Student: What is the target?

Tutor: It is a helix-turn-helix transcriptional regulator from an unclassified Adlercreutzia, possibly just one domain of it. The site is mostly helical, with exposed hydrophobic side chains beside basic ones and a polar loop at the edge.

Student: The target sequence is: MEERRLIGSRIAFARKAAQLNQAELGREIGVSGQTISNWETARYVPSASDVVALSKTLHCSSDFLLGLSDSFTFTQRNRSSHLR

The starting binder, a nanobody numbered sequentially along its chain, is: QVQLVESGGGLVQAGGSLRLSCAASGRTDSIDYIGWFRQAQGKEREFVATIHWSIGATYYTNSVKGRFTISRDDATNTVYLQMNSLKPEDTAIYYCAAEVDDSNSTLEDQGAYDYWGQGTQVTVSS

Here is the predicted structure of the unmutated complex.
């Protein structure tokens, strides 16, 4: 579906912006690098809990990941204090 | 095949502004990212900024955040790098590059960019 491809492209962008390869991101959130690849190529759709984990790990809003916002900015969820 | 042509380089005084252009032609529908890299004399080429072709998301190296803006004009398949508040350390040859397969590991990895322009010289005098 078109929405799945948009989500996948946004995951890939946010991952690359965090300077992580797929294996590294997979280790951070507890999935395989192949699972990350499957999400990014829209072979599978991440679950809501997967999106939460991605948002927390990548310091990126879930709205960006889900295509509800076009702005890519770091979020302040924990003690992270830097923006842009 | 994708061809990239940079323009807009030149000599400018510190604190000044310059806008670089990267005109893309050929199989532009295959482009995932257009990025800018720069190489100062005697240094390795370094990442400056990139833009995702379709979603428009942008990413910058820390030293240019707030000063440089990357943007895309869909009508002309041209990417711009607006460089404000220029410093002598911004002096370099600037290259635009296109990534056409979404398999790169990071946005800053120059090895992930498949096509490169010829480069344009930017010189910032103090």
């Amino acid at each position: 579906m078109e929405e799945r491809r948009l989500i996948g492209s946004r995951i890939a962008f946010a991952r690359k912006a965090a300077q992580l390869n797929q294996a590294e991101l997979g280790r951070e959130i507890g999935v395989s690098g192949q699972t990350i690849s499957n999400w990014e190529t829209a072979r599978y759709v991440p679950s809501a809990s997967d999106v939460v984990a991605l948002s927390k790990t990548l310091h990126c809003s879930s709205d960006f990941l889900l295509g509800l916002s076009d702005s890519f900015t770091f979020t302040q969820r924990n003690r992270s204090s830097h923006l842009r | 095949q994708v061809q990239l042509v940079e323009s807009g380089g030149g000599l400018v005084q510190a604190g000044g502004s310059l806008r670089l252009s990267c005109a893309a032609s050929g199989r532009t529908d295959s482009i995932d990212y257009i990025g800018w890299f720069r190489q100062a004399q005697g240094k390795e080429r370094e990442f400056v900024a990139t833009i995702h072709w379709s979603i428009g998301a942008t990413y910058y190296t820390n030293s240019v955040k707030g000063r440089f803006t990357i943007s895309r004009d869909d009508a002309t398949n041209t990417v711009y790098l607006q460089m404000n508040s220029l410093k002598p350390e911004d002096t370099a040859i600037y290259y635009c590059a296109a990534e056409v397969d979404d398999s790169n590991s990071t946005l800053e990895d120059q090895g992930a960019y498949d096509y490169w322009g010829q480069g344009t010289q930017v010189t910032v005098s103090s």

How do they meet?

Tutor: Every structure and binding effect here is a computed prediction, with nothing measured. Binder Y33 in CDR1, A57 and Y59 in CDR2, and L107 in CDR3 gather around target F13. Other CDR3 residues reach target R15, K16 and Q19. Each variant is built on and compared with the best design so far, the template.

Student: What does L107Y do to the predicted interaction?

Tutor: It loosens it. Leucine rests against target F13, K16 and A17, whereas tyrosine yields no reliable pose. Its bulk or its hydroxyl may fit poorly there.

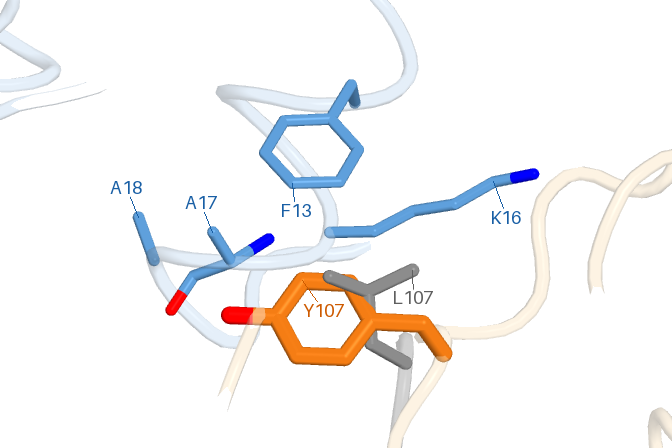
L107Y overlaid on the earlier pose near target F13, K16 and A17, with the old side chain gray, the new one orange and target residues blue. The close-ups each come from a single predicted structure, whose polar contacts are dashed; a bond that most other predictions lack is treated as absent in the text.

Student: Would H52S, A57S, T58L and L107P together be expected to bind better or worse?

Tutor: Worse, with no dependable pose. In the template, binder H52 and T58 only graze the target, while A57 meets target F13 and F64. Polar serine at 57 or backbone-restricting proline at 107 could disturb the hydrophobic contacts, but their effects cannot be separated.

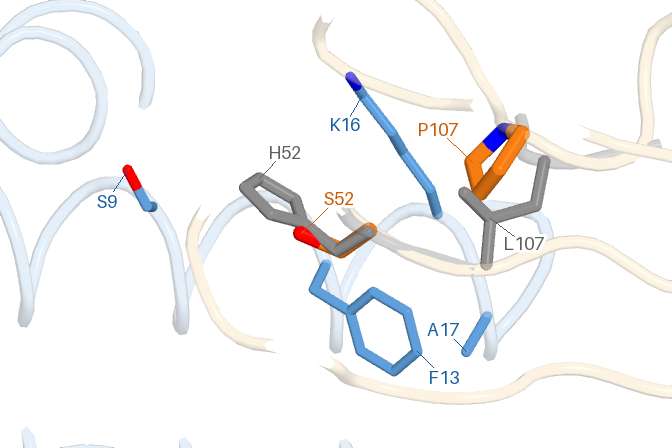
L107P and H52S overlaid on the earlier pose near target S9, F13, K16 and A17.

Student: Is Y59F predicted to be beneficial, detrimental or neutral?

Tutor: Neutral, so the template stays. Phenylalanine keeps the contact with target A17 but loses the packing on F13 and, lacking a hydroxyl, the hydrogen bond to Q19. That bond appears dispensable.

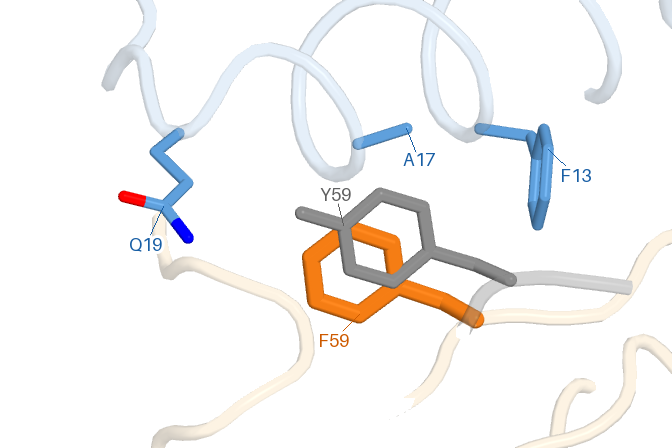
Y59F beside target F13, A17 and Q19.

Student: Does L107F make the modelled association less stable?

Tutor: No, it becomes more stable, and this is the new template. Phenylalanine covers target F13, K16 and A17 as leucine does, and binder S105 gains a hydrogen bond to K16. A flat ring probably fills this surface better. Since tyrosine fares worse, its hydroxyl now looks a likelier problem than its size.

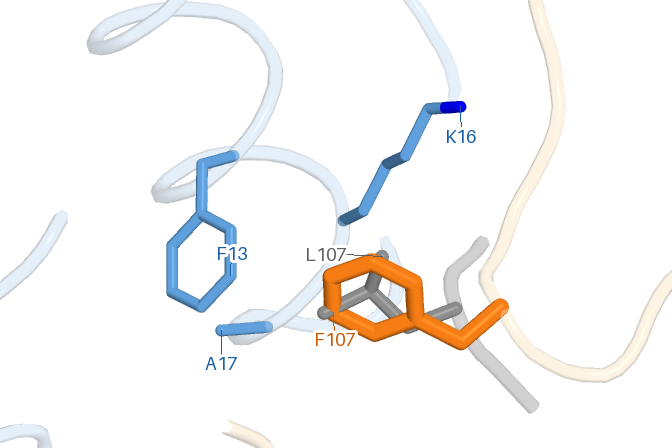
L107F beside target F13, K16 and A17.

Student: Should A57L, D101N, N104D and S105G together bind worse than the template?

Tutor: No, they should bind better, and all are carried forward. Binder L57 offers target F13 and F64 a larger hydrophobic side chain. D104 keeps its hold on target Q22 and adds backbone hydrogen bonds with Q22 and R15. G105 keeps the backbone bond to R15 but loses serine's bond to K16, while position 101 has no steady contact before or after. Elsewhere, binder Y59 packs on F13, H52 and I55 loosen their grip, and D102 sits near the like-charged target E40. No single replacement can take the credit.

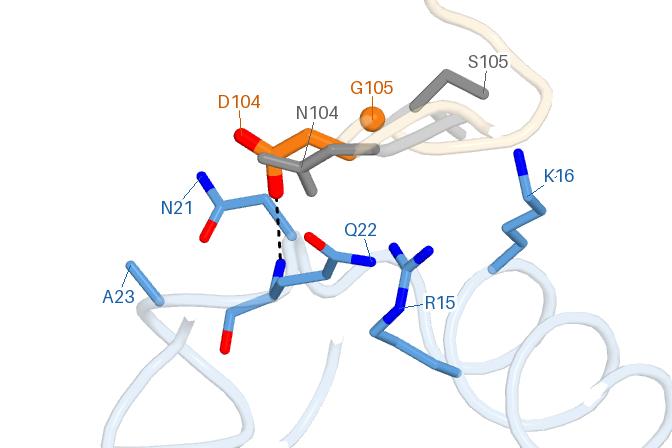
N104D and S105G beside target R15, K16, N21 and Q22.

Student: How does D32I affect the predicted interaction?

Tutor: It tightens it, so I32 joins the template. Neither residue steadily touches the target at this CDR1 position, so direct contacts do not explain the gain. Binder D102 no longer sits close to target E40, which may relieve some repulsion.

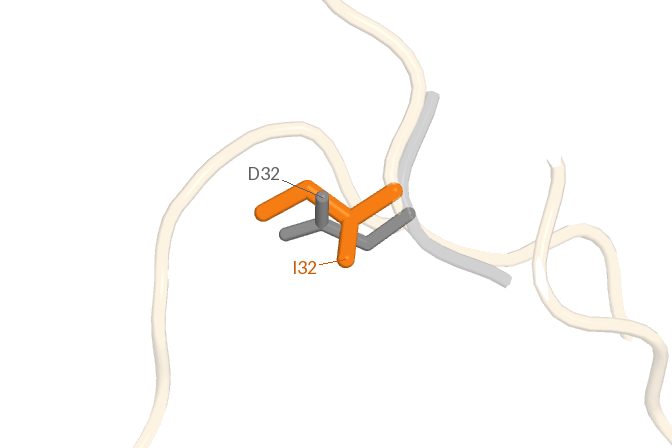
D32I, with no target residue near enough to be drawn.

Student: Suppose I order Y33Q, I55T, S103P and F107L combined. Is predicted binding better or worse?

Tutor: Far worse, and the binder adopts a different pose. Binder Q33 trades packing on target K16 for a hydrogen bond to the backbone of A12, and T55 moves to target R5. P103 loses serine's bonds to R15 and K16 and lies against target G33, Q34 and S37. L107 has no steady contact. The new contacts apparently cannot make up for the old.

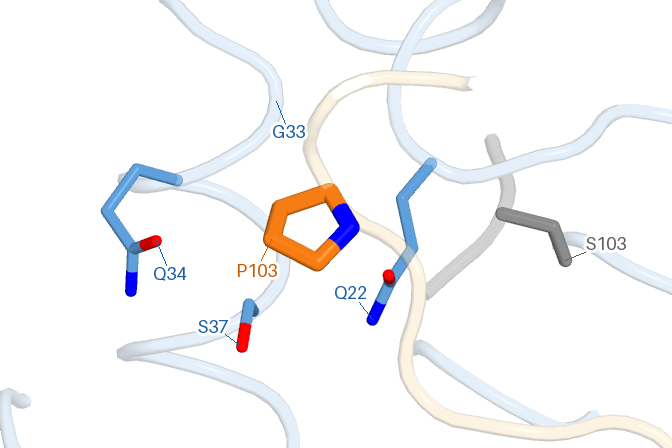
S103P near target Q22, G33, Q34 and S37, with the old binder overlaid on the new pose.

Student: Which predicted label fits I55T, L57H, T58D and D104S: beneficial, detrimental or neutral?

Tutor: Detrimental. Binder H57 still meets target F13 and F64, D58 still brushes F13, and S104 preserves the backbone bonds to R15 and Q22. However, the pose shifts, position 55 loses its faint contacts, and binder Y33 leaves target K16. More polar residues may suit the aromatic patch less well.

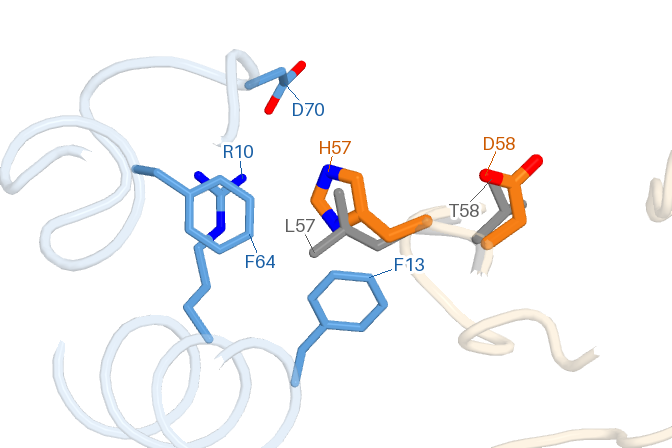
L57H and T58D near target R10, F13, F64 and D70.

Student: Is F107R expected to destabilize the association?

Tutor: Yes, greatly, and no trustworthy pose emerges. The ring lying on target F13, K16 and A17 gives way to a positive charge, which K16 would probably repel.

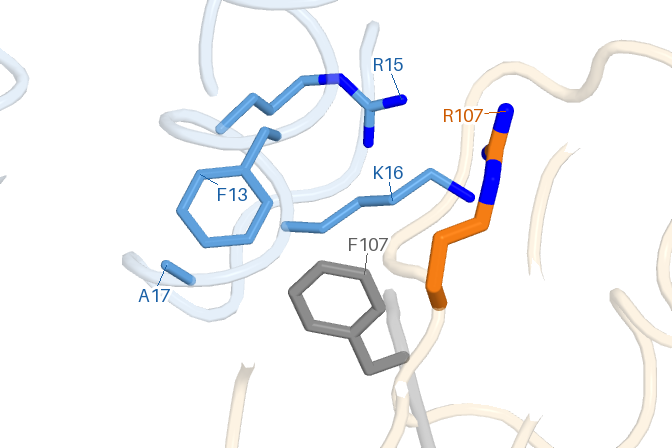
F107R overlaid on the earlier pose near target F13, R15, K16 and A17.

Student: Should Y33S bind worse than the template?

Tutor: Yes, far worse, by the prediction. Tyrosine lies against target K16, while the short serine makes no steady contact. Binder Y59 also loses its packing on target F13. The ring at 33 thus seems both to cover the lysine and to support the surrounding interface.

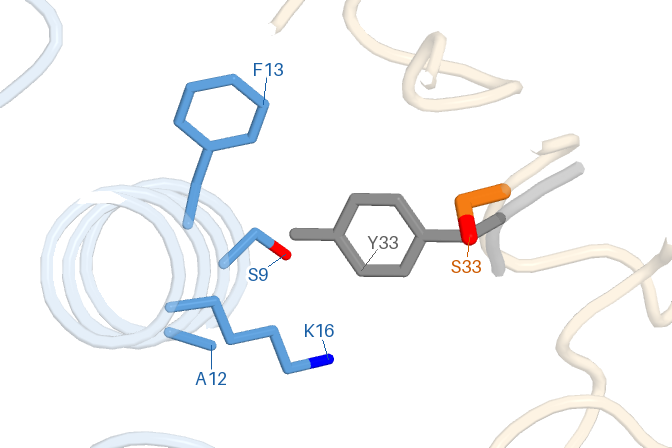
Y33S near target S9, A12, F13 and K16.

Student: What does F107T do to the modelled interaction?

Tutor: It loosens it severely, leaving no reliable pose. Threonine is uncharged, but probably too small and polar to cover target F13, K16 and A17 as the ring does.

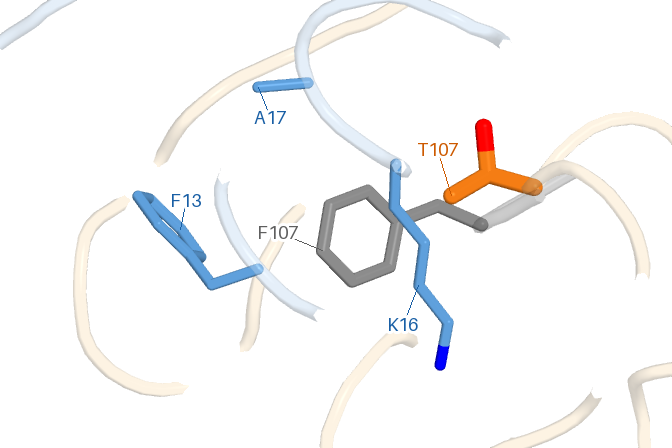
F107T near target F13, K16 and A17.

Student: Are Y33R, L57T, D102E and F107M together predicted to bind better or worse?

Tutor: Far worse, and the binder cannot be placed with confidence. This set removes both rings that rest on target K16, shrinks the side chain facing target F13 and F64, and lengthens the one touching target T41. Losing the rings could be enough, so little can be concluded about E102.

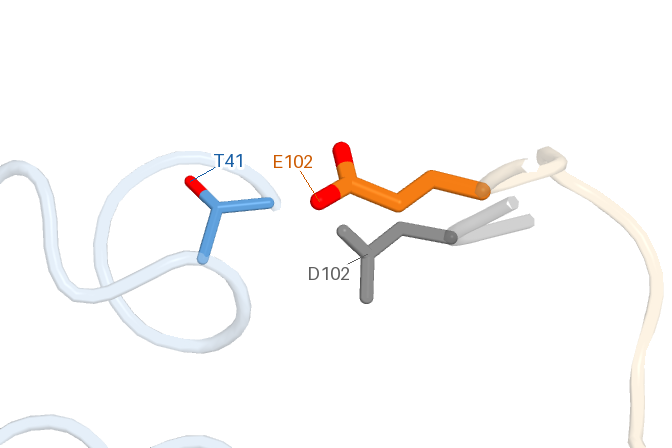
D102E overlaid on the earlier pose beside target T41.

Student: How would you label the predicted effect of L57A, D104N, G105S and F107L?

Tutor: Strongly detrimental. These restore starting residues. Binder A57 and L107 reach the same target residues with less surface. N104 still bonds to target R15 and Q22 but loses the backbone pairing, while S105 and S103 lose their backbone bonds to R15. Binder Y33 leaves target K16 and D102 leaves T41. A salt bridge from D102 to K16 and closer packing by binder I55 apparently do not compensate.

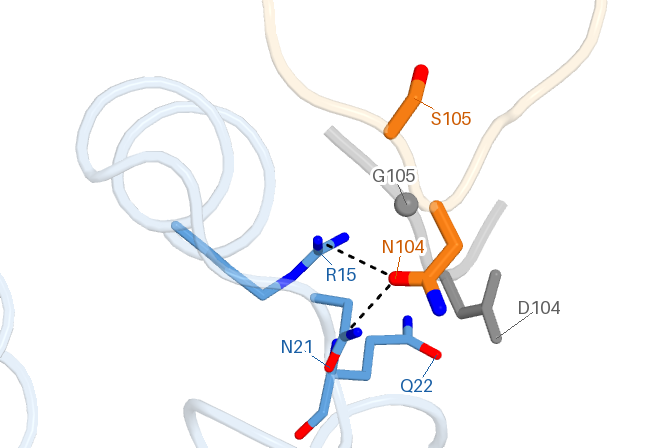
D104N and G105S beside target R15, N21 and Q22.

Student: Do T58I, Y59W, G105I and T106I make the computed association less stable?

Tutor: Yes, much less, and the pose shifts. Binder I58 still only skims target F13, and W59 adds target F72 to its contacts. In CDR3, I105 and S103 lose their backbone bonds to target R15, and I106 keeps target Q19 but loses L20, although D104 gains a salt bridge with R15. A branched side chain replacing glycine may distort the loop, but that change is not isolated.

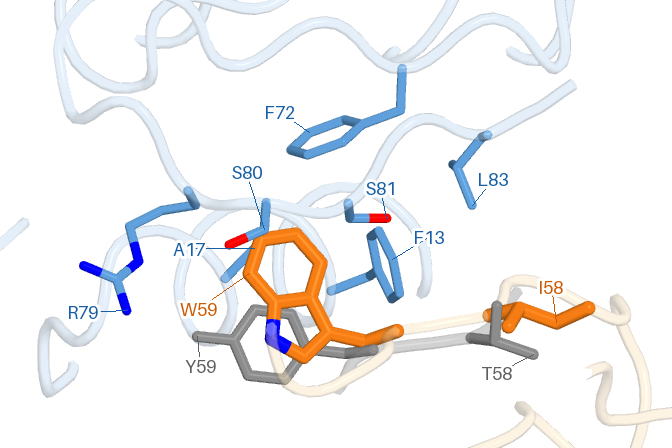
Y59W and T58I near target F13, A17 and F72.

Student: Should D104K bind worse than the template?

Tutor: Yes, it is predicted to. Lysine retains the backbone bonds to target R15 and Q22 and the packing on Q22, so the contacts do not explain the drop. A positive charge near R15 is a plausible cause.

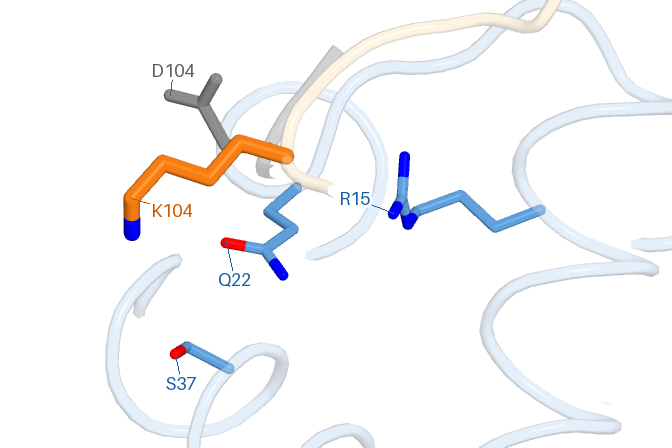
D104K beside target R15, Q22 and S37.

Student: What is F107D expected to do to the interaction?

Tutor: It loosens it drastically, with no credible pose. Aspartate might seem a partner for target K16, but the ring it replaces covers F13 and A17 too. With both charges faring badly, this spot seems to need nonpolar surface.

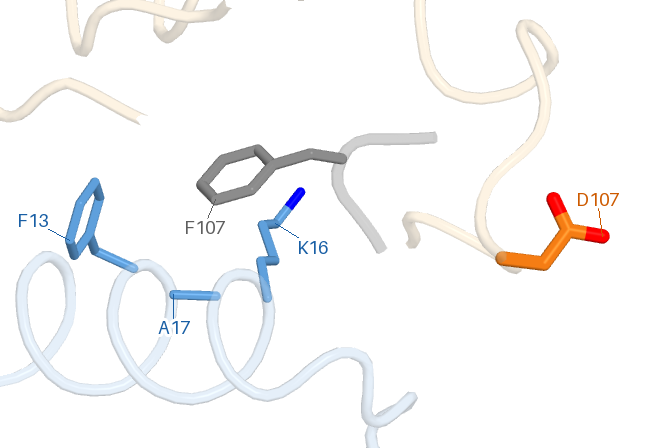
F107D overlaid on the earlier pose near target F13, K16 and A17.

Student: Would L57V, Y59L, D102S and G105T together bind better or worse in the prediction?

Tutor: Worse. Binder V57 and L59 both reach target F72, but L59 gives up F13, and S102 loses target T41. T105 adds hydrogen bonds to target K16, while binder D104 swaps its backbone bonds to R15 and Q22 for a salt bridge with R15. The original backbone fit may be worth more than the new bonds.

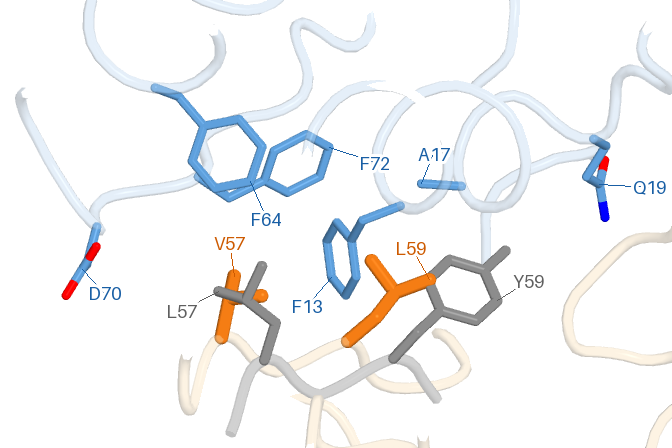
L57V and Y59L near target F13, A17, F64 and F72.

Student: Are Y33K, L57K, Y59R and E99L together predicted to be beneficial, detrimental or neutral?

Tutor: Severely detrimental, with no dependable pose. Positive charges replace the side chains packing on target K16, F13, F64 and A17, and CDR3 loses the salt bridge from E99 to K16. Both repulsion and lost packing probably contribute.

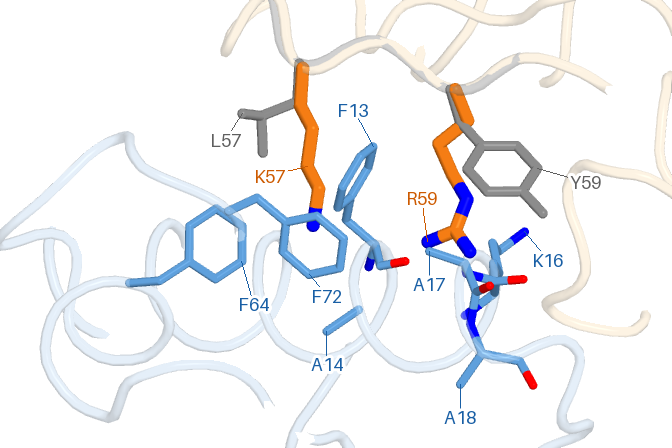
L57K and Y59R overlaid on the earlier pose near target F13, K16, A17 and F64.

Student: Which design is best overall?

Tutor: The template carrying D32I, A57L, D101N, N104D, S105G and L107F. It has a confidently modelled interface and is predicted to bind far better than the start.

Its sequence is: QVQLVESGGGLVQAGGSLRLSCAASGRTDSIIYIGWFRQAQGKEREFVATIHWSIGLTYYTNSVKGRFTISRDDATNTVYLQMNSLKPEDTAIYYCAAEVNDSDGTFEDQGAYDYWGQGTQVTVSS

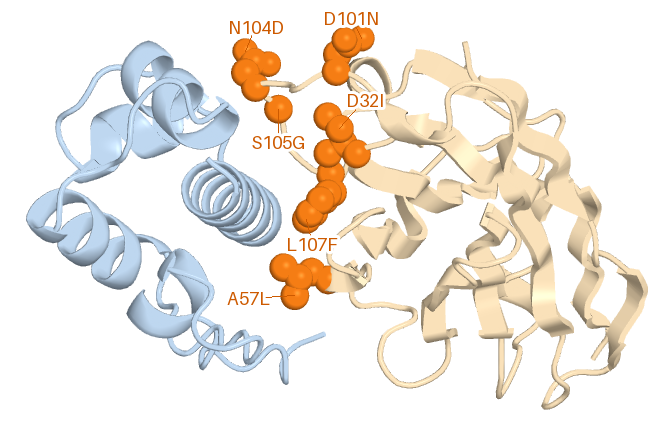
The final complex, with the target pale blue, the binder pale orange and side chains that differ from the start as orange spheres.

Student: What does this target want from a binder?

Tutor: The predictions favor phenylalanine at binder 107 over target F13, K16 and A17, and tyrosine at 33 against K16. Single replacements support both. They also favor hydrophobic cover from L57 on target F13 and F64, though that evidence comes from combined changes, and a ring at 59, where the hydroxyl seems optional. Isoleucine is preferred to aspartate at 32, despite making no steady contact.

In CDR3, the favored arrangement has binder S103, D104 and G105 bonding through their backbones to target R15, with D104 also pairing with Q22. Binder E99 forms a salt bridge with target K16, and T106 and E108 hold target Q19.

The predictions argue against charged or polar side chains at 107, even tyrosine, against serine at 33 and against lysine at 104. More tentatively, they discourage bulk at 105 and positive charges around the target's aromatic patch.